The response regulator MprA poses a problem of mixed chemistry. The site considered here spans helices, strands and loops, with nonpolar side chains lying among charged groups and exposed backbone. A binder must cover this surface while compensating the polar groups that it strips of water.

Target sequence: MHQPLRILVVDDHELGAQAVALAMTFAGYEAQFAFSGEDALRRLASWTPDIAILDVNMPPPNGFQLAATLRGRRDTEGIYLIAHTSMEESEVQNQGVQAGFDAFCRKGAGADPLMAIISDVQAPN

The binder is a nanobody, with binding loops CDR1, CDR2 and CDR3.

Starting sequence: QLQLVESGGGLVQAGGSMRLSCAASRNIIFTRMGWHRQAPGKQRELVAKILVRRTDYADSVKGRFTISRDNTKNTVYLQMNSLKVEDTAVYYCAATDWNGGATYWGQGTQVTVSS

Computed backbone of the complex, before any changes:
Amino acid sequence: MHQPLRILVVDDHELGAQAVALAMTFAGYEAQFAFSGEDALRRLASWTPDIAILDVNMPPPNGFQLAATLRGRRDTEGIYLIAHTSMEESEVQNQGVQAGFDAFCRKGAGADPLMAIISDVQAPN
Amino acid sequence: QLQLVESGGGLVQAGGSMRLSCAASRNIIFTRMGWHRQAPGKQRELVAKILVRRTDYADSVKGRFTISRDNTKNTVYLQMNSLKVEDTAVYYCAATDWNGGATYWGQGTQVTVSS
């Protein structure tokens, strides 16, 4: 079986969301983007990602609220959730764990840190 | 900078159990932590990894080893049950900081399983 991982990028900064999704597509993943938590929930009705990259600092539902919503639903509770934000890790760590994030990635270093996390998720042991 | 100190290794009979500890010098909540081992004459191999709530194990240890963490103590554990002679190795704690791009290693702790 050779199936590309499905990645959803959620960020209210539209060019940012599109740039990350493009980088994922170039890397061989099946990527989509959404510009709000509500848009993300609508997309999930017909397409379930393996990994979701969520900006936490968005208008409601923000990334923490979106993560918690996904964890509360059987069809989405298993999605690997990456918090992707300009905030410092110390500012988000307890809220991020409570909301159900699996990883944290700080914005500003391009796609390489995200690629490293995704590669770790995909790597066989 | 992140420092890691392993403890808990030693001599144990086959079939026995042992718990390794890895104390980190700072918060590891979003740090990918792992246990690796290196047997004499072999390459170092990943044994178990943990990031936040997700764990994964090498096939050779599944069902026998459990990785866990206590974030209030900045400590990661490896509980090793049903130990076999082939589990004999130096065990290393490792931490990967994705945002900084660095991997940090402990000094290692020897585990010896006698038959």

Residues are numbered sequentially along each chain, not by an antibody scheme. Every structure and effect on binding here comes from computation rather than experiment. Each variant is made from the running best, initially the starting sequence, and compared with it.

## Variant 1: R53Y

Binder Arg53, in CDR2, forms a salt bridge with target Asp102 but lies near the like-charged target Arg71. Does R53Y favour or disfavour binding?

Prediction: It disfavours binding. Tyrosine makes no lasting contact with the target, suggesting that the salt bridge is worth more than any relief from repulsion.

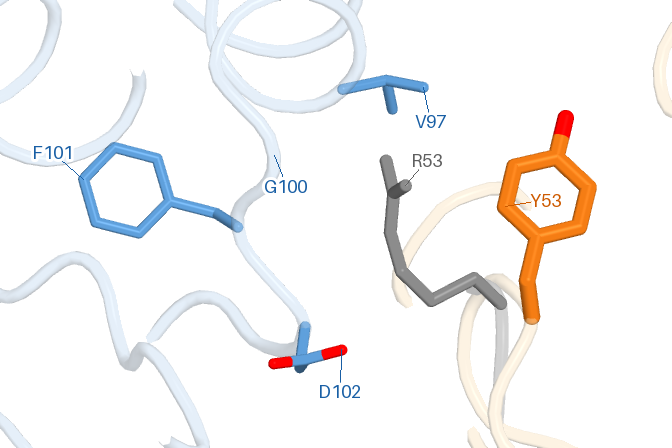
R53Y near target Val97, Gly100, Phe101 and Asp102, with the old side chain gray, the new one orange and target residues blue. In every panel, a dashed line is a polar contact in that particular model; the text goes by what most predictions agree on, which may be fewer bonds.

## Variant 2: R53F

R53F replaces the same partner of target Asp102 with a wholly nonpolar ring. Would it be worth keeping?

Prediction: No, modelled binding declines sharply. The binder cannot be placed reliably on the target. As with tyrosine, losing the positive charge is a likely cause.

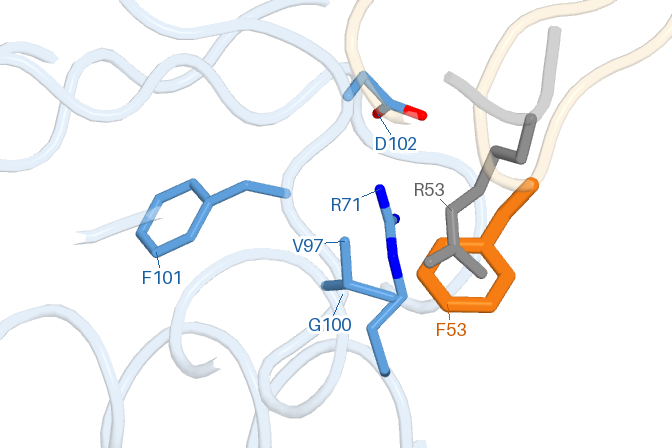
R53F with target Arg71, Phe101 and Asp102.

## Variant 3: R32K

Binder Arg32, in CDR1, forms a salt bridge with target Asp120. If R32K were the only difference from the running best, would binding remain the same?

Prediction: Yes, it would remain about the same. Lysine rests against Asp120 and preserves the bridge, so either positive side chain seems to serve. The running best keeps arginine.

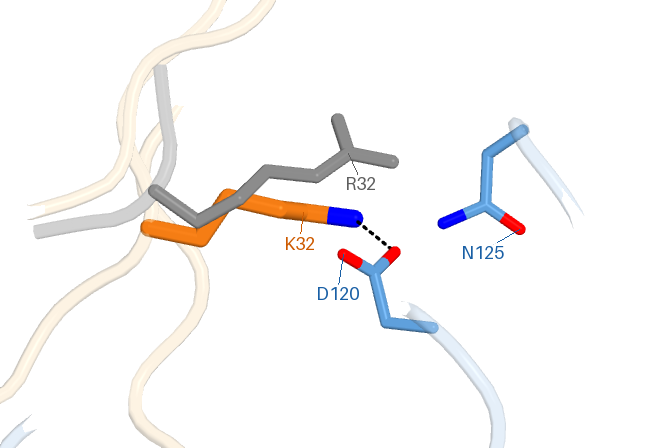
R32K with target Asp120 and Asn125.

## Variant 4: I29L and R53D

Binder Ile29, in CDR1, touches target Gln93, while binder Arg53 pairs with target Asp102. Do I29L and R53D together favour or disfavour binding?

Prediction: They strongly disfavour binding, and no dependable pose emerges. An aspartate facing Asp102 would plausibly be repelled, although its effect cannot be separated from the leucine's.

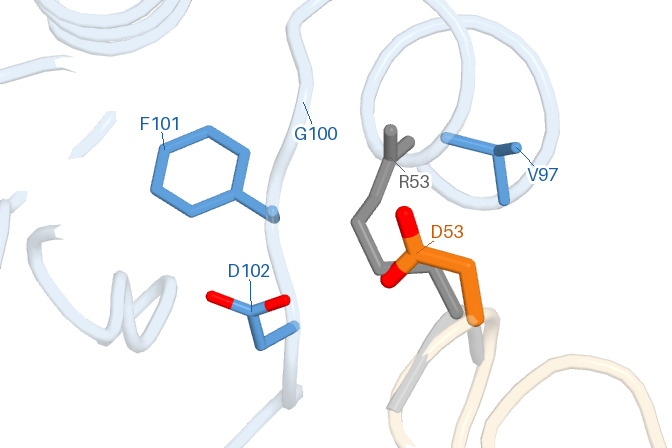
R53D, laid onto the earlier design's pose, with target Gly100, Phe101 and Asp102.

## Variant 5: F30D and D56S

Binder Phe30, in CDR1, nestles among target Glu89, Gln93, Gly96, Val97, Ala103 and Phe104. Binder Asp56, in CDR2, touches target Asn125. Would F30D and D56S be worth adopting?

Prediction: No, computed binding falls steeply, and the arrangement of the complex becomes uncertain. Putting a charge into a largely nonpolar pocket beside Glu89 is probably costly, though D56S may contribute.

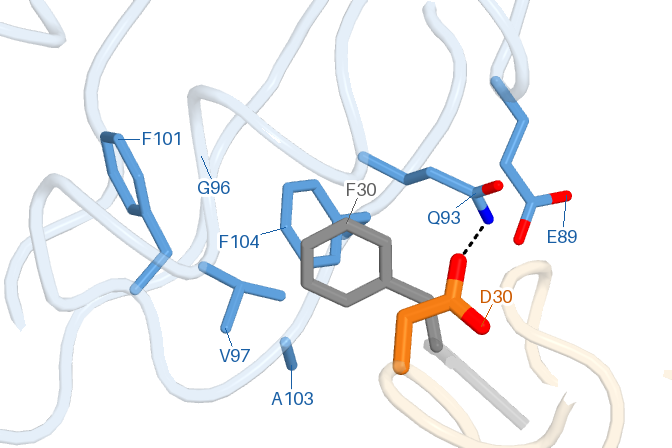
F30D with target Glu89, Gln93, Val97, Ala103 and Phe104.

## Variant 6: F30H

F30H changes the kind of ring that the binder sets against target Val97, Ala103 and Phe104. With this substitution alone, would binding remain the same?

Prediction: No, it would decrease greatly. The model finds no convincing way to seat the binder. Histidine is smaller and more polar than phenylalanine, so the pocket appears to need hydrophobic bulk as well as a flat shape.

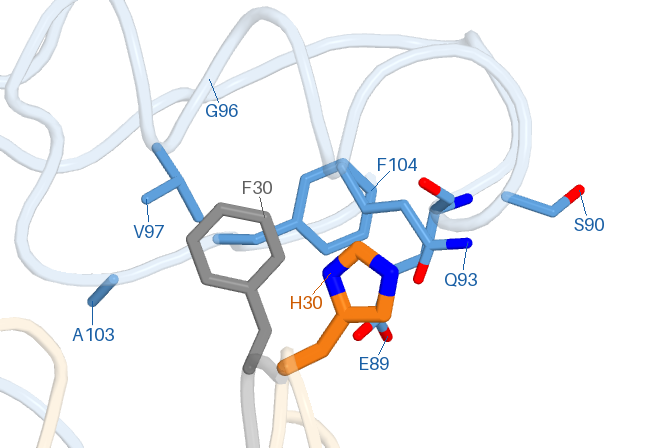
F30H, laid onto the earlier design's pose, with target Glu89, Gln93, Val97 and Phe104.

## Variant 7: D56N and G100A

Binder Asp56 lies against target Asn125, whereas binder Gly100, in CDR3, has no regular partner on the target. Do D56N and G100A favour or disfavour binding?

Prediction: They favour binding, and both enter the running best. Neither new residue touches the target consistently, so contacts do not explain the gain. Removing a charge or stiffening CDR3 might help, but neither substitution is tested alone.

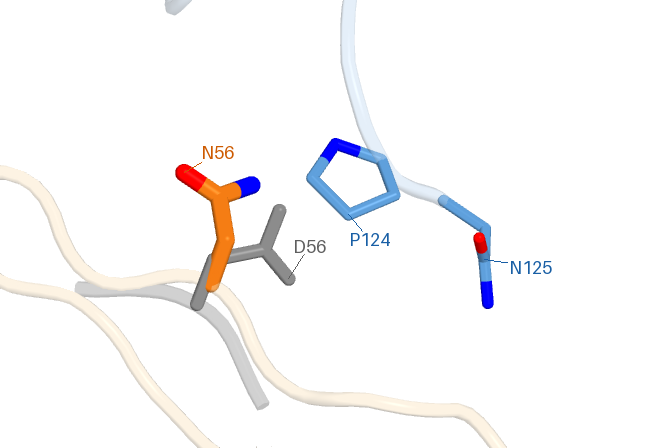
D56N with target Pro124 and Asn125.

## Variant 8: L51F

Binder Leu51, in CDR2, rests on target Ala103. If L51F were adopted, would it be worth keeping?

Prediction: No, modelled binding declines. The ring retains Ala103 and reaches target Ile117, but binder Phe30 loses touch with target Gly96, Val97 and Ala103. The added bulk may win its new contact by unsettling a more valuable neighbour.

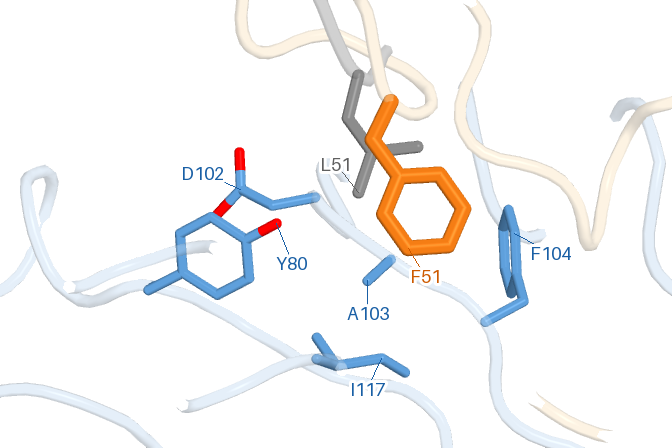
L51F with target Ala103, Phe104 and Ile117.

## Variant 9: R54M and W98Y

Binder Arg54, in CDR2, sits near target Arg71, bridges to target Asp102, touches target Tyr80 and hydrogen-bonds to the target backbone at Gly78 and Ile79. Binder Trp98, in CDR3, covers target Pro113, Ala116, Ile117 and Asp120. With R54M and W98Y, would binding remain the same?

Prediction: No, it would decrease. Methionine touches target Tyr80 and Val121, while tyrosine gives up Pro113 and adds a hydrogen bond to Asp120. Losing arginine's polar network may be the main cost, but either substitution could matter.

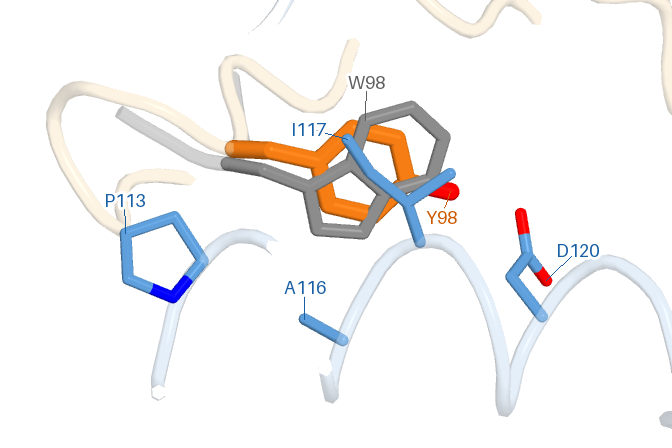
W98Y with target Pro113, Ala116, Ile117 and Asp120.

## Variant 10: T31I

Binder Thr31, in CDR1, makes no persistent contact with the target. Does T31I favour or disfavour binding?

Prediction: It favours binding and joins the running best. Isoleucine also lacks a steady partner, but binder Arg26 gains a salt bridge with target Glu89, and binder Phe30 trades target Gly96 for Val92. The effect may be indirect, through the shape of the loop.

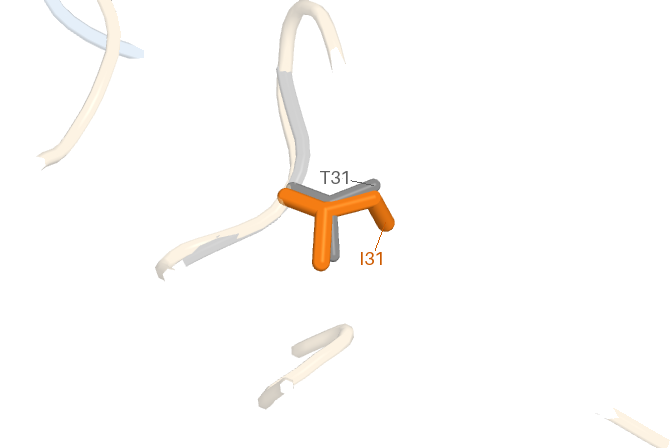
T31I, with no target residue close enough to be drawn.

## Variant 11: R32Y

Binder Arg32 still pairs its charge with target Asp120. Would R32Y be worth keeping?

Prediction: No, computed binding declines. Tyrosine touches Asp120 and hydrogen-bonds to it, while binder Lys49 moves its hydrogen bond from the target backbone at Asp120 to Pro124. Since lysine is tolerated at binder position 32, positive charge seems to be what tyrosine lacks.

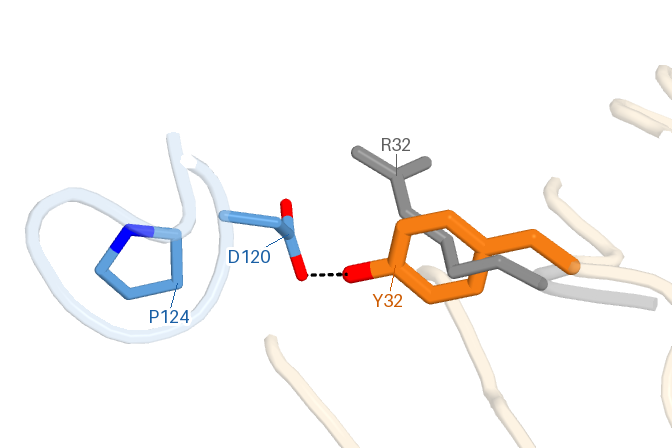
R32Y with target Asp120 and Pro124.

## Variant 12: W98F

Binder Trp98 now lies against Ala116, Ile117 and Asp120 on a target helix. If W98F were the only change, would binding remain the same?

Prediction: No, it would increase, and W98F is carried forward. Phenylalanine touches the same residues, so the contacts offer no clear explanation. The smaller, fully nonpolar ring may simply fit the helix better.

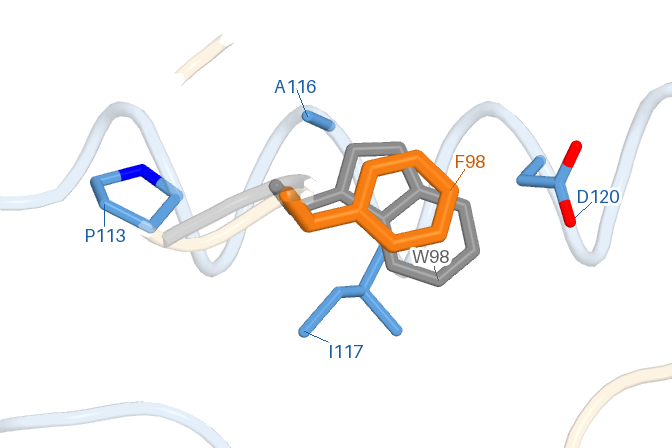
W98F with target Pro113, Ala116, Ile117 and Asp120.

## Variant 13: F98D

F98D puts a carboxylate where the binder's ring meets target Ala116, Ile117 and Asp120. Does it favour or disfavour binding?

Prediction: It strongly disfavours binding. Aspartate stays against Ala116 and Ile117 but parts from Asp120. It probably offers too little nonpolar surface and is repelled by the target's acid.

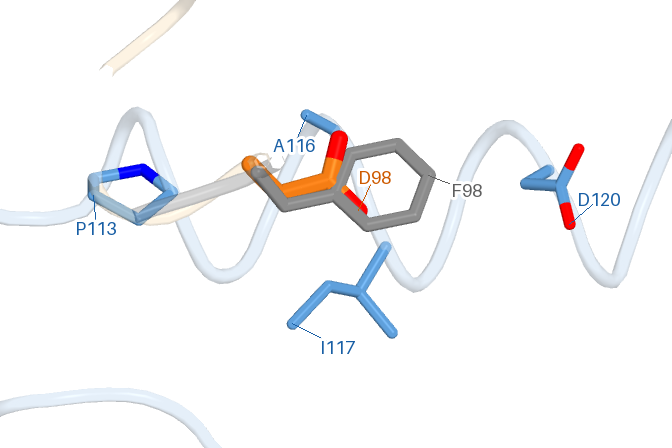
F98D with target Pro113, Ala116, Ile117 and Asp120.

## Variant 14: V52T

Binder Val52, in CDR2, leans on target Asp102. Would V52T be worth adopting?

Prediction: Not especially; modelled binding barely changes, and valine stays. Threonine keeps the contact and adds a hydrogen bond to the Asp102 backbone. That bond may only repay the cost of taking the hydroxyl out of water.

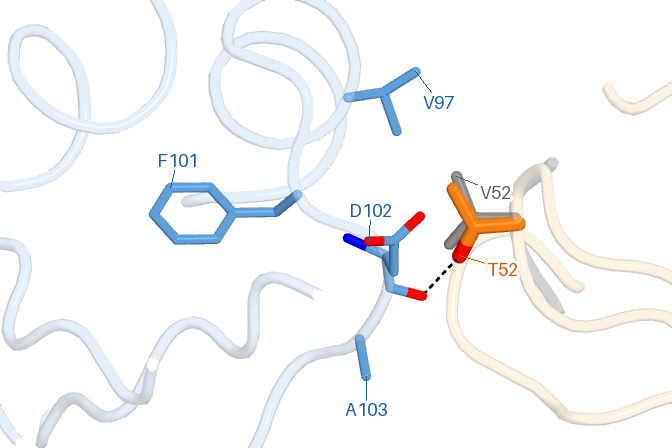
V52T with target Phe101, Asp102 and Ala103.

## Variant 15: F98W and N99S

Binder Phe98 covers target Ala116, Ile117 and Asp120. Its CDR3 neighbour Asn99 touches target Phe104 and Cys105 and hydrogen-bonds to the target backbone at Phe104 and Arg106. With F98W and N99S, would binding remain the same?

Prediction: No, it would decrease greatly. Tryptophan keeps the helix contacts, but serine retains only the bond to Arg106. Tryptophan has already ranked below phenylalanine, and serine's shorter reach may add to the loss.

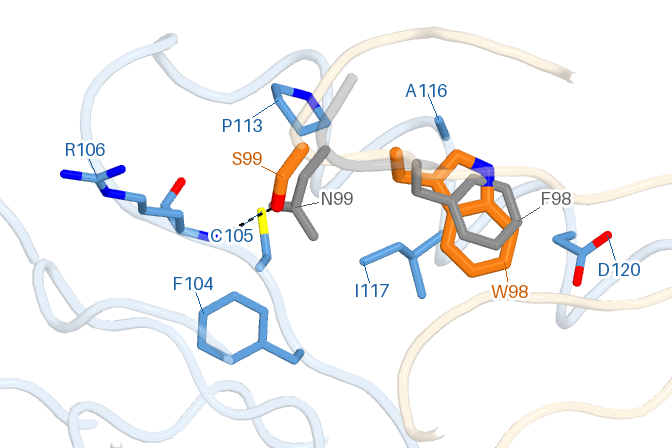
F98W and N99S with target Phe104, Cys105, Arg106, Ile117 and Asp120.

## Variant 16: F30Y and F98N

Binder Phe30 sits among target Glu89, Val92, Gln93, Val97, Ala103 and Phe104, and binder Phe98 on the helix bearing target Asp120. Do F30Y and F98N favour or disfavour binding?

Prediction: They strongly disfavour binding. Tyrosine hydrogen-bonds to the backbone of Gln93 and Val97 but no longer presses against either valine, and asparagine loses Asp120. Both substitutions add polarity where nonpolar contact seems preferred, though their shares of the loss are unknown.

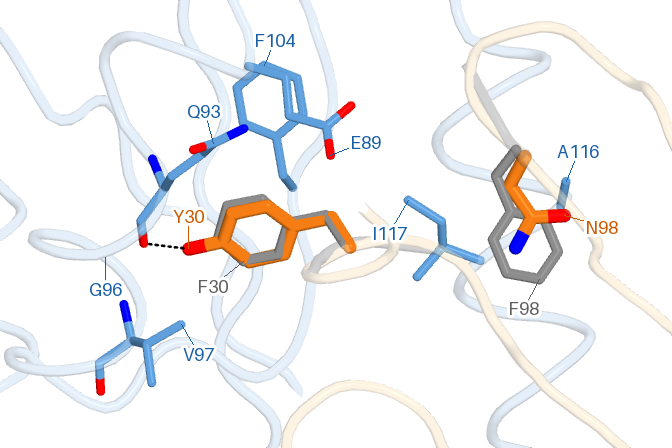
F30Y and F98N with target Gln93, Val97, Phe104, Ala116 and Ile117.

## Variant 17: I29Y and F98Y

Binder Ile29 touches target Gln93, and binder Phe98 meets target Ala116, Ile117 and Asp120. Would I29Y and F98Y be worth keeping?

Prediction: No, computed binding drops sharply. Binder Tyr29 adds contact with target Val97 and binder Tyr98 hydrogen-bonds to Asp120, while binder Asn27 loses its hydrogen bond to Gln93. These shifts hardly explain so large a fall; crowding or the burial of hydroxyls may contribute.

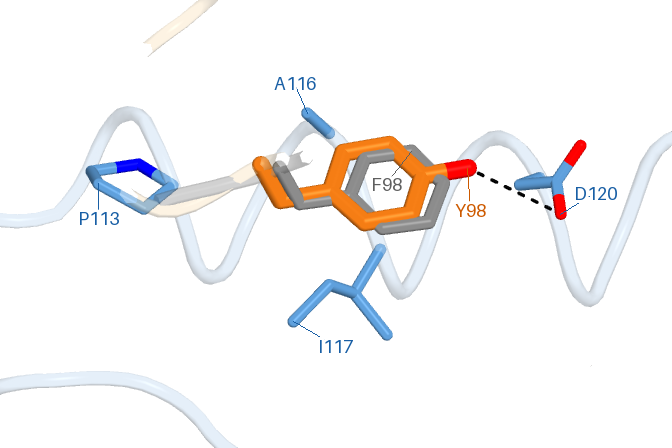
F98Y with target Pro113, Ala116, Ile117 and Asp120.

## Variant 18: R54N and N99E

Binder Arg54 engages target Tyr80, Asp102 and the backbone of Gly78 and Ile79. Binder Asn99 bonds to the target backbone at Phe104 and Arg106. With R54N and N99E, would binding remain the same?

Prediction: No, it would decrease greatly. Binder Asn54 hydrogen-bonds to Asp102 and binder Glu99 forms a salt bridge with Arg106, but both positions lose their bonds to the target backbone. The new charge pair apparently cannot replace what the substitutions together remove.

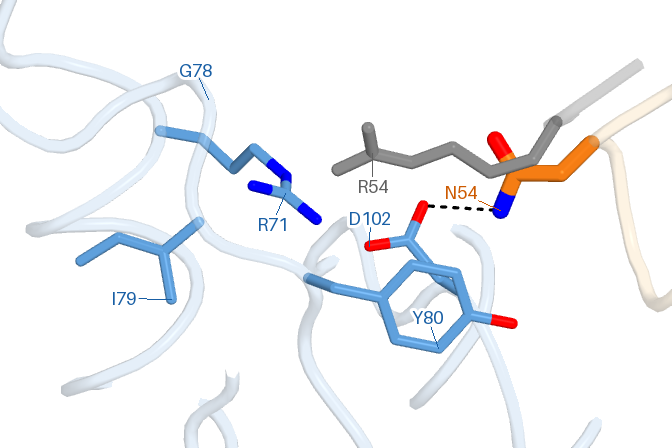
R54N with target Arg71, Gly78, Ile79, Tyr80 and Asp102.

## What the target asks of a binder

The overall best is variant 12, which carries T31I, D56N, W98F and G100A. It is predicted to bind far better than the start, and its interface is modelled with confidence.

Final sequence: QLQLVESGGGLVQAGGSMRLSCAASRNIIFIRMGWHRQAPGKQRELVAKILVRRTNYADSVKGRFTISRDNTKNTVYLQMNSLKVEDTAVYYCAATDFNAGATYWGQGTQVTVSS

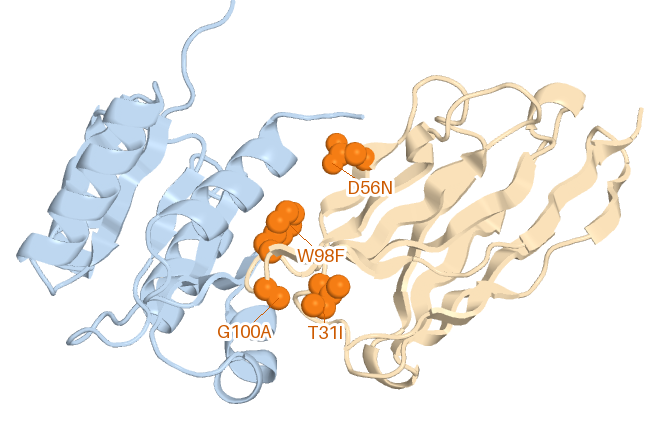
The whole final complex, with the target pale blue, the binder pale orange and the side chains that differ from the start as orange spheres.

The predictions favour nonpolar rings at binder positions 30 and 98. Phe30 fills the pocket around target Val92, Val97, Ala103 and Phe104, while Phe98 covers target Ala116 and Ile117, where it outranks tryptophan.

Around these rings, they favour positive charges facing the target's acids: binder Arg53 and Arg54 at target Asp102, and binder Lys49 with arginine or lysine at position 32 at target Asp120. Binder Arg54 and Asn99 also bond to the target backbone and appear worth preserving, although each is changed only alongside another substitution. Binder Ile31, and Asn56 together with Ala100, improve predicted binding without steady contacts, so positions beside the interface deserve attention too.

The predictions argue against making either ring polar, replacing binder Arg32 or Arg53 with an aromatic residue, or enlarging binder Leu51 to phenylalanine. An added hydrogen bond or salt bridge is not enough to raise predicted binding, and must be weighed against the contacts it displaces.